Scientist: The target is the GyrI-like domain-containing protein from Parasutterella excrementihominis: TKRKLERRIQSIKDALGSPIDEIQLVTLDKQKFLLLETKLVNPDNDDLEMAVQELEKNQKDSLVFLGKVGLGISKNHLKEGSLETYDFVFLMLDKEDSFSGKVLTTPPQLGVVTRFKGLHKEAPAAYTKLLEFISANNLEITDFSREITLIDSGFTSDQNLYVTEIQIQVRQKNE
The starting minibinder is: MFSEEVRELFRRKGEVIGDPEAVEEFLEAAESGDIEEQEKLYKRLRKKGPYRARRFKDFFLALNQ

Computed backbone of the complex, before any changes:
Amino acid sequence: TKRKLERRIQSIKDALGSPIDEIQLVTLDKQKFLLLETKLVNPDNDDLEMAVQELEKNQKDSLVFLGKVGLGISKNHLKEGSLETYDFVFLMLDKEDSFSGKVLTTPPQLGVVTRFKGLHKEAPAAYTKLLEFISANNLEITDFSREITLIDSGFTSDQNLYVTEIQIQVRQKNE
Amino acid sequence: MFSEEVRELFRRKGEVIGDPEAVEEFLEAAESGDIEEQEKLYKRLRKKGPYRARRFKDFFLALNQ
Repeated sequence: TKRKLERRIQSIKDALGSPIDEIQLVTLDKQKFLLLETKLVNPDNDDLEMAVQELEKNQKDSLVFLGKVGLGISKNHLKEGSLETYDFVFLMLDKEDSFSGKVLTTPPQLGVVTRFKGLHKEAPAAYTKLLEFISANNLEITDFSREITLIDSGFTSDQNLYVTEIQIQVRQKNE
Repeated sequence: MFSEEVRELFRRKGEVIGDPEAVEEFLEAAESGDIEEQEKLYKRLRKKGPYRARRFKDFFLALNQ
């Protein structure tokens, strides 16, 4: 509990001081998700509300709200440059949490990461830059993207403070 | 116990969720140490919409360190 709180405080502090529009190649930590397959184009708050309700409907633990809500584009759509439809809604979970349903876990893995000012509607420009970076650096996309609002209407009504992060898992191409 | 700055942030959160009364009562329960009332009000806030109420407990805990 105290560790979850410290991680959330650090995430907020990181987002407030974030480098914006820079691409970083980093090792992503182990990640754990509740995942919903969907097909959302320009989702609004009602679309996300419905998706989160579906993800949580069989969960009795009140702590599920502590996860980060995010959107994902499938590996195949990323490779095609098809960036307008989100294939997944997910809750990114703390590793200590226990949940029922489709829980996916990924090991630590190389990823490209960027942060931008805005929310999901502003994401396509950031994806374009990430895909160009991936191509230019001989990297291969290995999984769906993780687009997570770090500072959004869940924290503030001031839209000028909104920050979103995109992560795409990659690996070096042999050769 | 809670500063006016913290209370104002929570009032804005209540407006976003659409249940400002529940947020005010939650803060009162937190100041009195009434954990059962806190949990009841959190569940009420969650029922307004878990997406809109996302991170309420995180936000509360982060600001009360």

Colleague: Every structure and binding outcome here is a prediction from modeling, not a measurement.

Scientist: The first mutant has R to D at position 46 in binder helix 3, plus R to Y at 55 and L to F at 61 in helix 4. The start has no reliable placement, so their contacts are unknown. What would you anticipate?

Colleague: Essentially no predicted change. The binder remains unplaced, and the start stays the parent sequence.

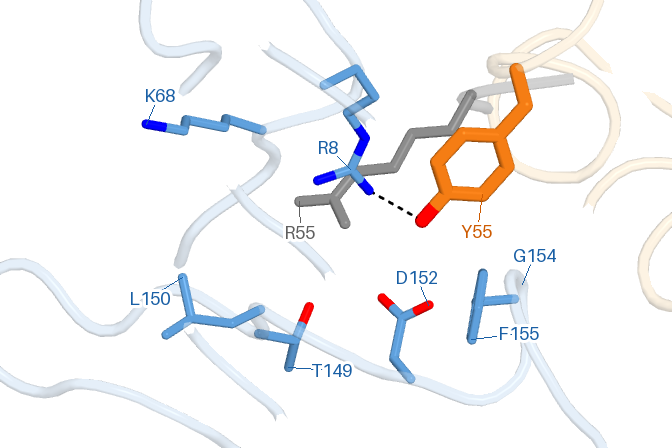
R to Y at 55 near target D152 and F155, with old side chains gray, new ones orange and target residues blue. In every panel, a dashed line is a polar contact in that particular model; the text follows the consensus of the predictions, so the two can differ.

Scientist: Is P to K at 50 with K to L at 57, both in helix 4, better, worse or the same?

Colleague: Worse, as modeled. Neither version docks convincingly, so contacts can't explain it.

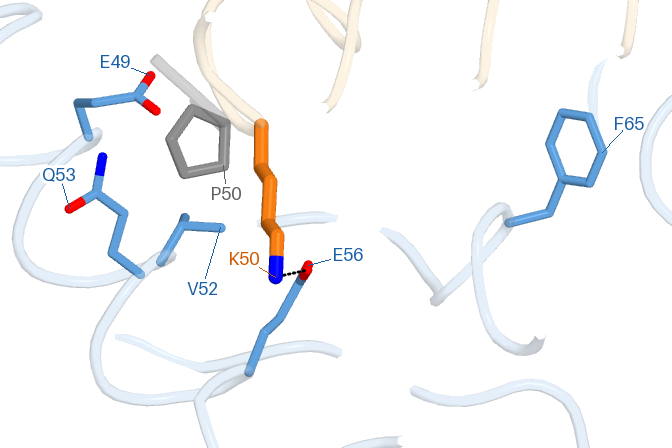
P to K at 50 near target V52, Q53 and E56.

Scientist: Is Y to F at 42 with R to I at 46, in helix 3, deleterious?

Colleague: No, it is predicted to be neutral. These greasier side chains leave the placement unresolved.

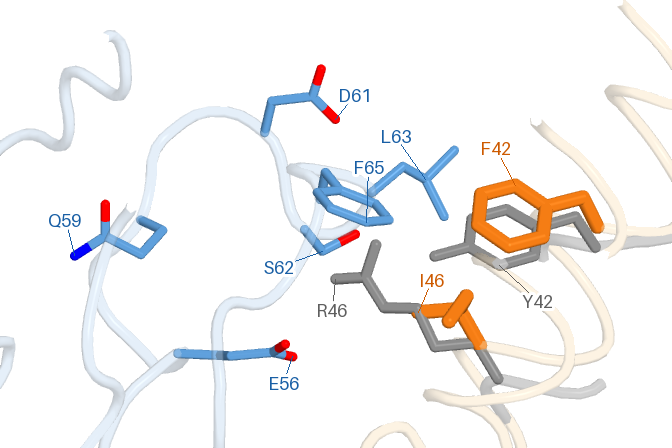
Y to F at 42 and R to I at 46 near target D61 and F65.

Scientist: What would you expect from K to R at 43 with R to Q at 55?

Colleague: A predicted improvement, making this the parent sequence. A pose emerges: binder R43 hydrogen-bonds to the backbone of target D61, and binder Q55 rests against target F155. Either edit could be responsible.

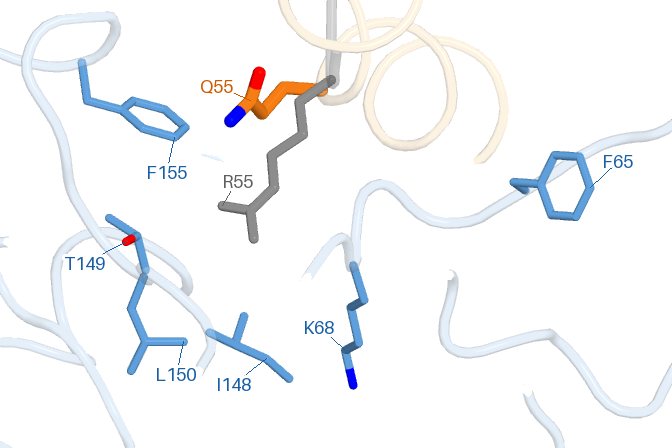
R to Q at 55 near target L150 and F155.

Scientist: Binder E5, in helix 1, salt-bridges target K13, while binder Y51, in helix 4, nestles among target N45, L48, E49, V52 and V69. How does E to K at 5 with Y to L at 51 compare?

Colleague: Worse in the model, with no dependable pose. Charge reversal and the lost aromatic ring are both plausible causes.

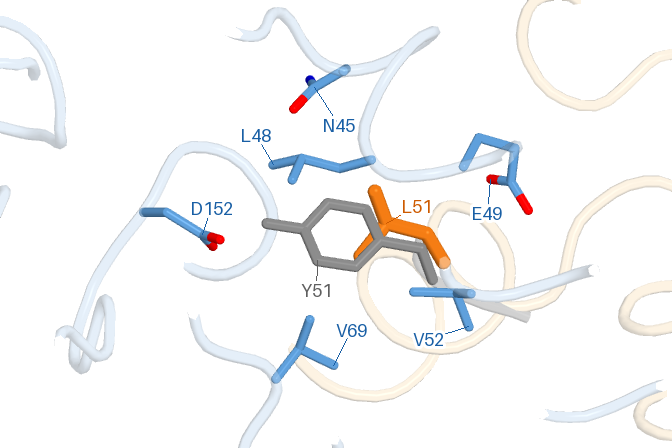
Y to L at 51 near target L48, V52 and V69.

Scientist: Binder F2, in a loop, touches target K2, L5 and E6. Binder K57 lies against target V64, F65 and L66, and binder D58 salt-bridges target R8. Are F to W at 2, K to R at 57 and D to S at 58 deleterious together?

Colleague: Yes, severely, by prediction. The docking becomes uncertain, perhaps partly because serine cannot replace that salt bridge.

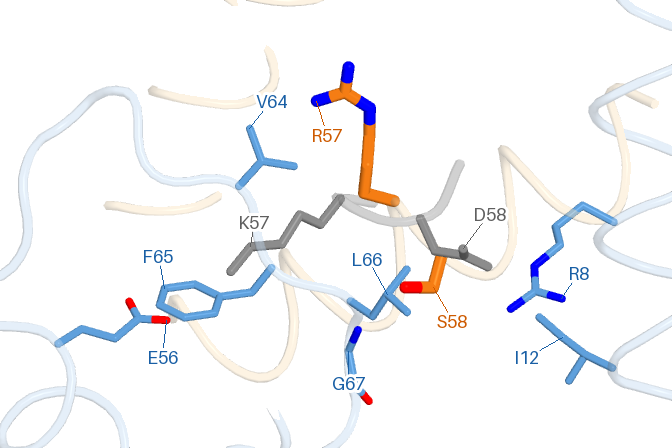
K to R at 57 and D to S at 58, overlaid on the earlier pose near target R8 and F65.

Scientist: Binder P50 touches target V52 and Q53, and binder A62 touches target R8. What about P to L at 50, A to I at 62 and E to D at 5, the partner of target K13?

Colleague: A predicted decline, without a trustworthy pose. Aspartate's shorter reach or the added bulk might disturb the fit.

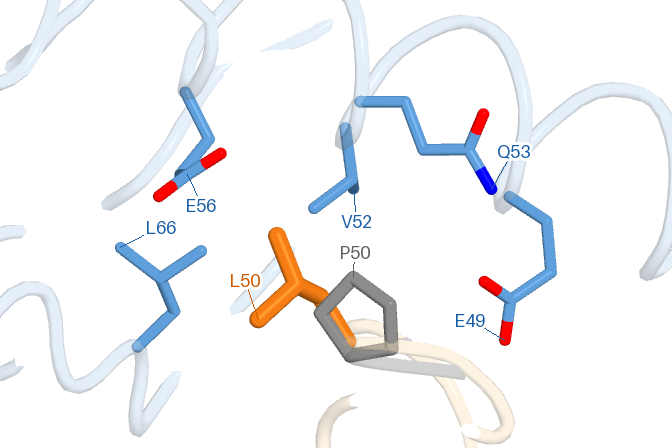
P to L at 50 near target V52 and Q53.

Scientist: Binder F59, in helix 4, contacts target L5, I9 and F155. How does F to Y at 59 fare with F to H at 2 and E to N at 5?

Colleague: Worse, as computed, and the placement is lost. Removing the charge at 5 or making either ring more polar could contribute.

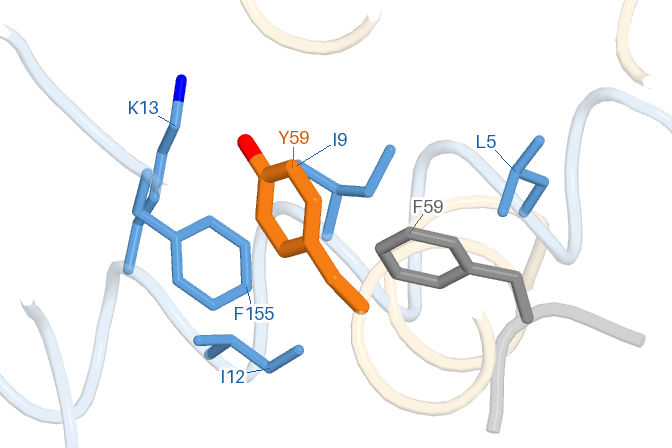
F to Y at 59, overlaid on the earlier pose near target L5, I9 and F155.

Scientist: Binder L61 only grazes target V64 and L66. Is L to I at 61 with F to Y at 59 deleterious?

Colleague: Yes, the prediction is deleterious. The binder shifts: its I61 meets target L5, R8 and I9, and its Y59 touches target F155 and forms a backbone hydrogen bond with G154. Binder F2 loses its contacts, which may outweigh those gains.

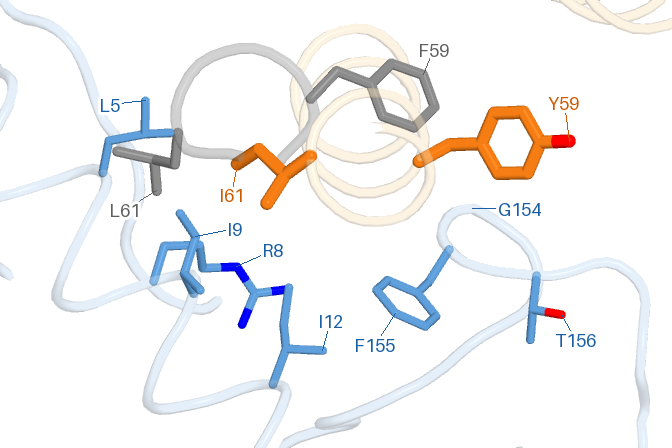
F to Y at 59 and L to I at 61 near target I9 and F155, with the old binder overlaid on the new pose.

Scientist: What do you anticipate for K to F at 57, beside target V64 to L66, with A to L at 62, beside target R8?

Colleague: A large predicted improvement, giving a new parent sequence. The binder repositions, setting its F57 against target L5 and R8 and its L62 against target L16, I151 and L161. Burying these hydrophobic side chains probably helps, though their contributions can't be separated.

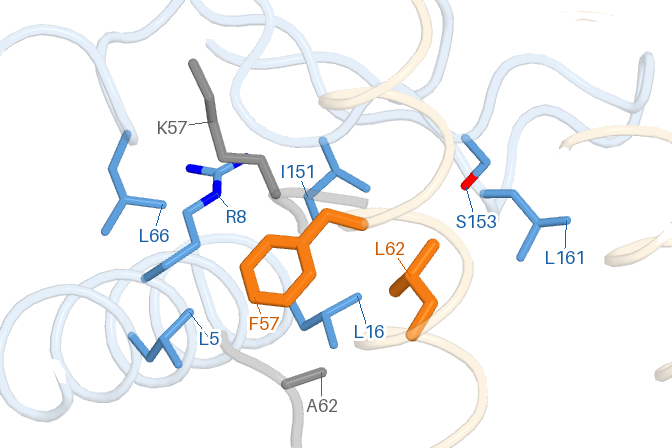
K to F at 57 and A to L at 62 near target L5, L16 and I151, with the old binder overlaid on the new pose.

Scientist: Now binder F59 touches target S153 and F155, binder L61 touches target R8, I9 and I12, and the binder's loop residue Q65 touches target K13. How do F to Y at 59, L to I at 61 and Q to L at 65 compare?

Colleague: About the same predicted binding, so they aren't kept. Y59 retains target S153, I61 retains target I9 and I12, and L65 retains target K13. Binder R54 trades its salt bridge from target E56 to D152, perhaps an even exchange.

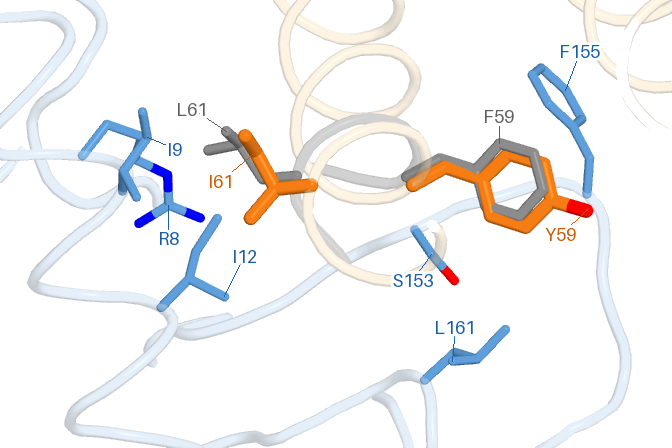
F to Y at 59 and L to I at 61 near target I9, I12 and S153.

Scientist: Binder E36, in helix 3, has no consistent partner. Is E to R at 36, with F to Y at 59 and L to I at 61, deleterious?

Colleague: No, it is predicted to be advantageous, and becomes the parent sequence. Binder R36 lies against target R3 despite their like charges, and binder E39 gains a salt bridge to R3. Binder Y59 touches target S153 and F155, while I61 meets target I9 and I12. Helix 3 may be seated better, but no mutant isolates R36.

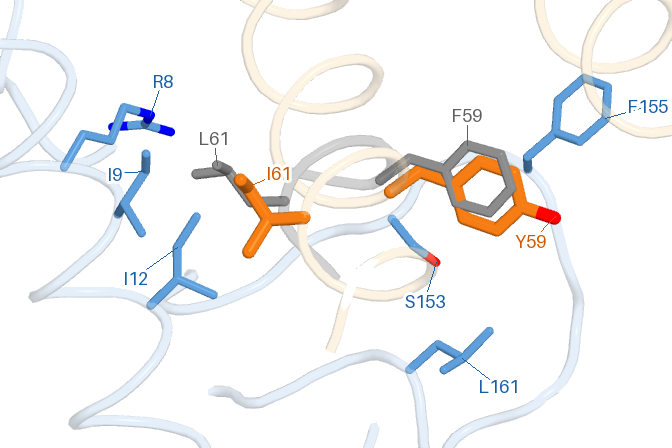
F to Y at 59 and L to I at 61 near target I9, I12 and F155.

Scientist: Binder E39 also hydrogen-bonds to the backbone of target K4 and L5. What would E to M at 39 with I to V at 61 do?

Colleague: Cause a steep predicted decline. V61 keeps target I9 and I12, while M39 touches target T1, L5 and V64 but loses the salt bridge and hydrogen bonds. That polar loss is the likelier cause.

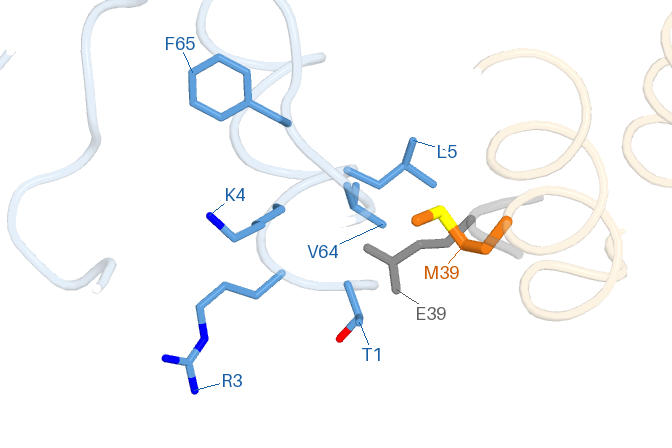
E to M at 39 near target R3, K4 and L5.

Scientist: Binder Y51 now also hydrogen-bonds to target D152, and binder Q55 to target N45 and D152. Is Y to E at 51 with Q to A at 55 better, worse or the same?

Colleague: Far worse in the model, with no credible docking. Glutamate may be repelled by target E49 and D152, and alanine's side chain cannot hydrogen-bond.

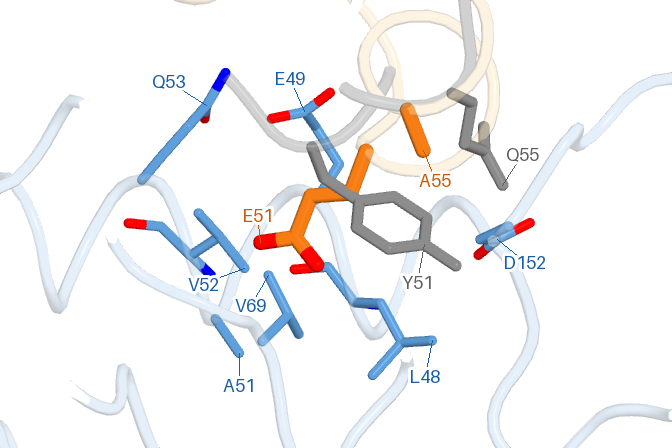
Y to E at 51 and Q to A at 55, overlaid on the earlier pose near target E49 and D152.

Scientist: Binder P50 sits against target V52, Q53 and E56. Is P to Q at 50 deleterious with E to Q at 39, the partner of target R3?

Colleague: Yes, strongly, by prediction, and no clear pose survives. Glutamine lacks both glutamate's charge and proline's rigidity, and either loss could matter.

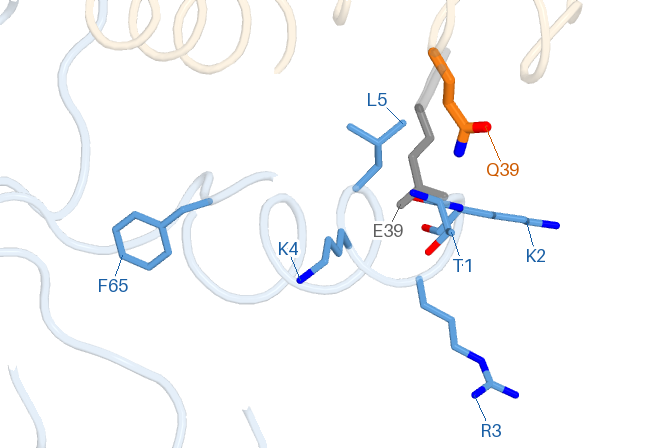
E to Q at 39 near target R3, K4 and L5.

Scientist: What about Y to E at 51, Y to D at 59 and L to M at 62, whose present partners include target V52, F155 and I151, respectively?

Colleague: A large predicted decline, leaving the placement uncertain. Swapping rings for acids probably sacrifices packing against hydrophobic surfaces.

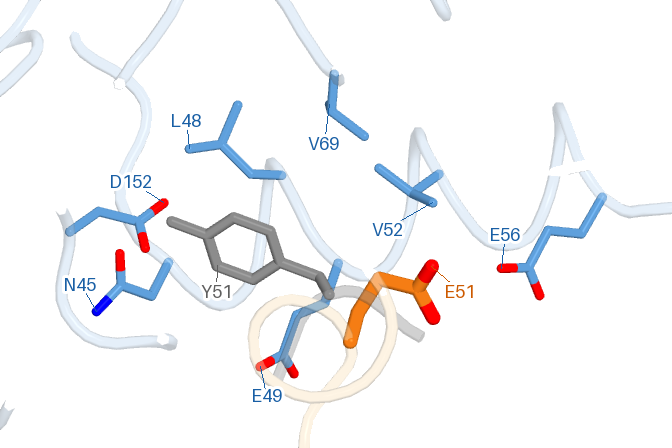
Y to E at 51 near target L48, E49 and D152.

Scientist: Binder K13, in helix 1, leans on target F155. How does K to M at 13 compare when joined by I to L at 61 and L to A at 62?

Colleague: Much worse, as predicted. The binder moves, its M13 and A62 have no lasting partners, and its L61 meets target F65 instead of I9 and I12. Alanine is probably too small to span target L16, I151 and L161, though the other edits may contribute.

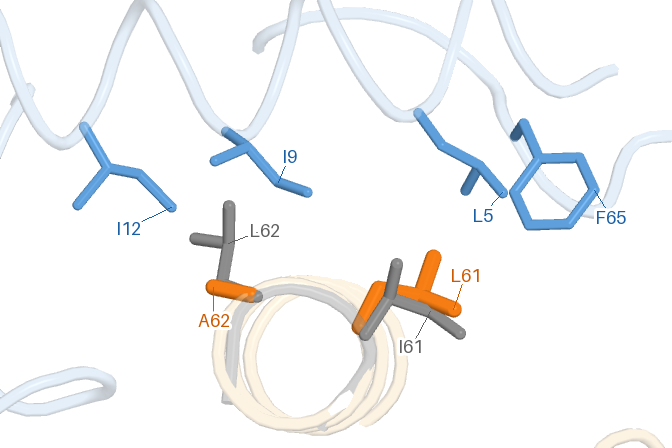
I to L at 61 and L to A at 62 near target I9, I12 and F65, with the old binder overlaid on the new pose.

Scientist: Which design is best overall, and what does this target want?

Colleague: The parent sequence carrying R36, R43, Q55, F57, Y59, I61 and L62, predicted to bind far better than the start: MFSEEVRELFRRKGEVIGDPEAVEEFLEAAESGDIREQEKLYRRLRKKGPYRARQFFDYFILLNQ

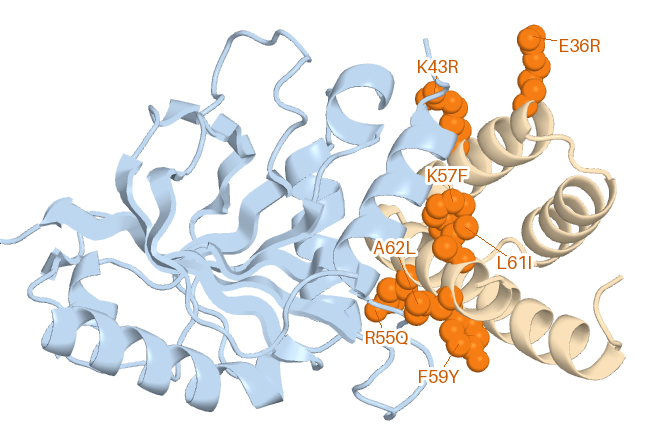
The final complex, with the target pale blue, the binder pale orange and side chains that differ from the start as orange spheres.

Colleague: The predictions favor a hydrophobic face on binder helix 4: an aromatic at 57 and a branched side chain at 61 against target I9 and I12, leucine at 62 against target L16, I151 and L161, and rings at 51 and 59 against target V52 and F155. Proline at 50 adjoins them.

Around that face, they favor complementary polar groups: binder E39 for target R3, D58 for target R8, R43 and R46 for target D61, and Q55 for target N45 and D152. They disfavor mutants that neutralize 39, put acids at 51 or 59, replace proline 50 or shrink 62. Because these edits came in combinations, each single-position preference remains an inference.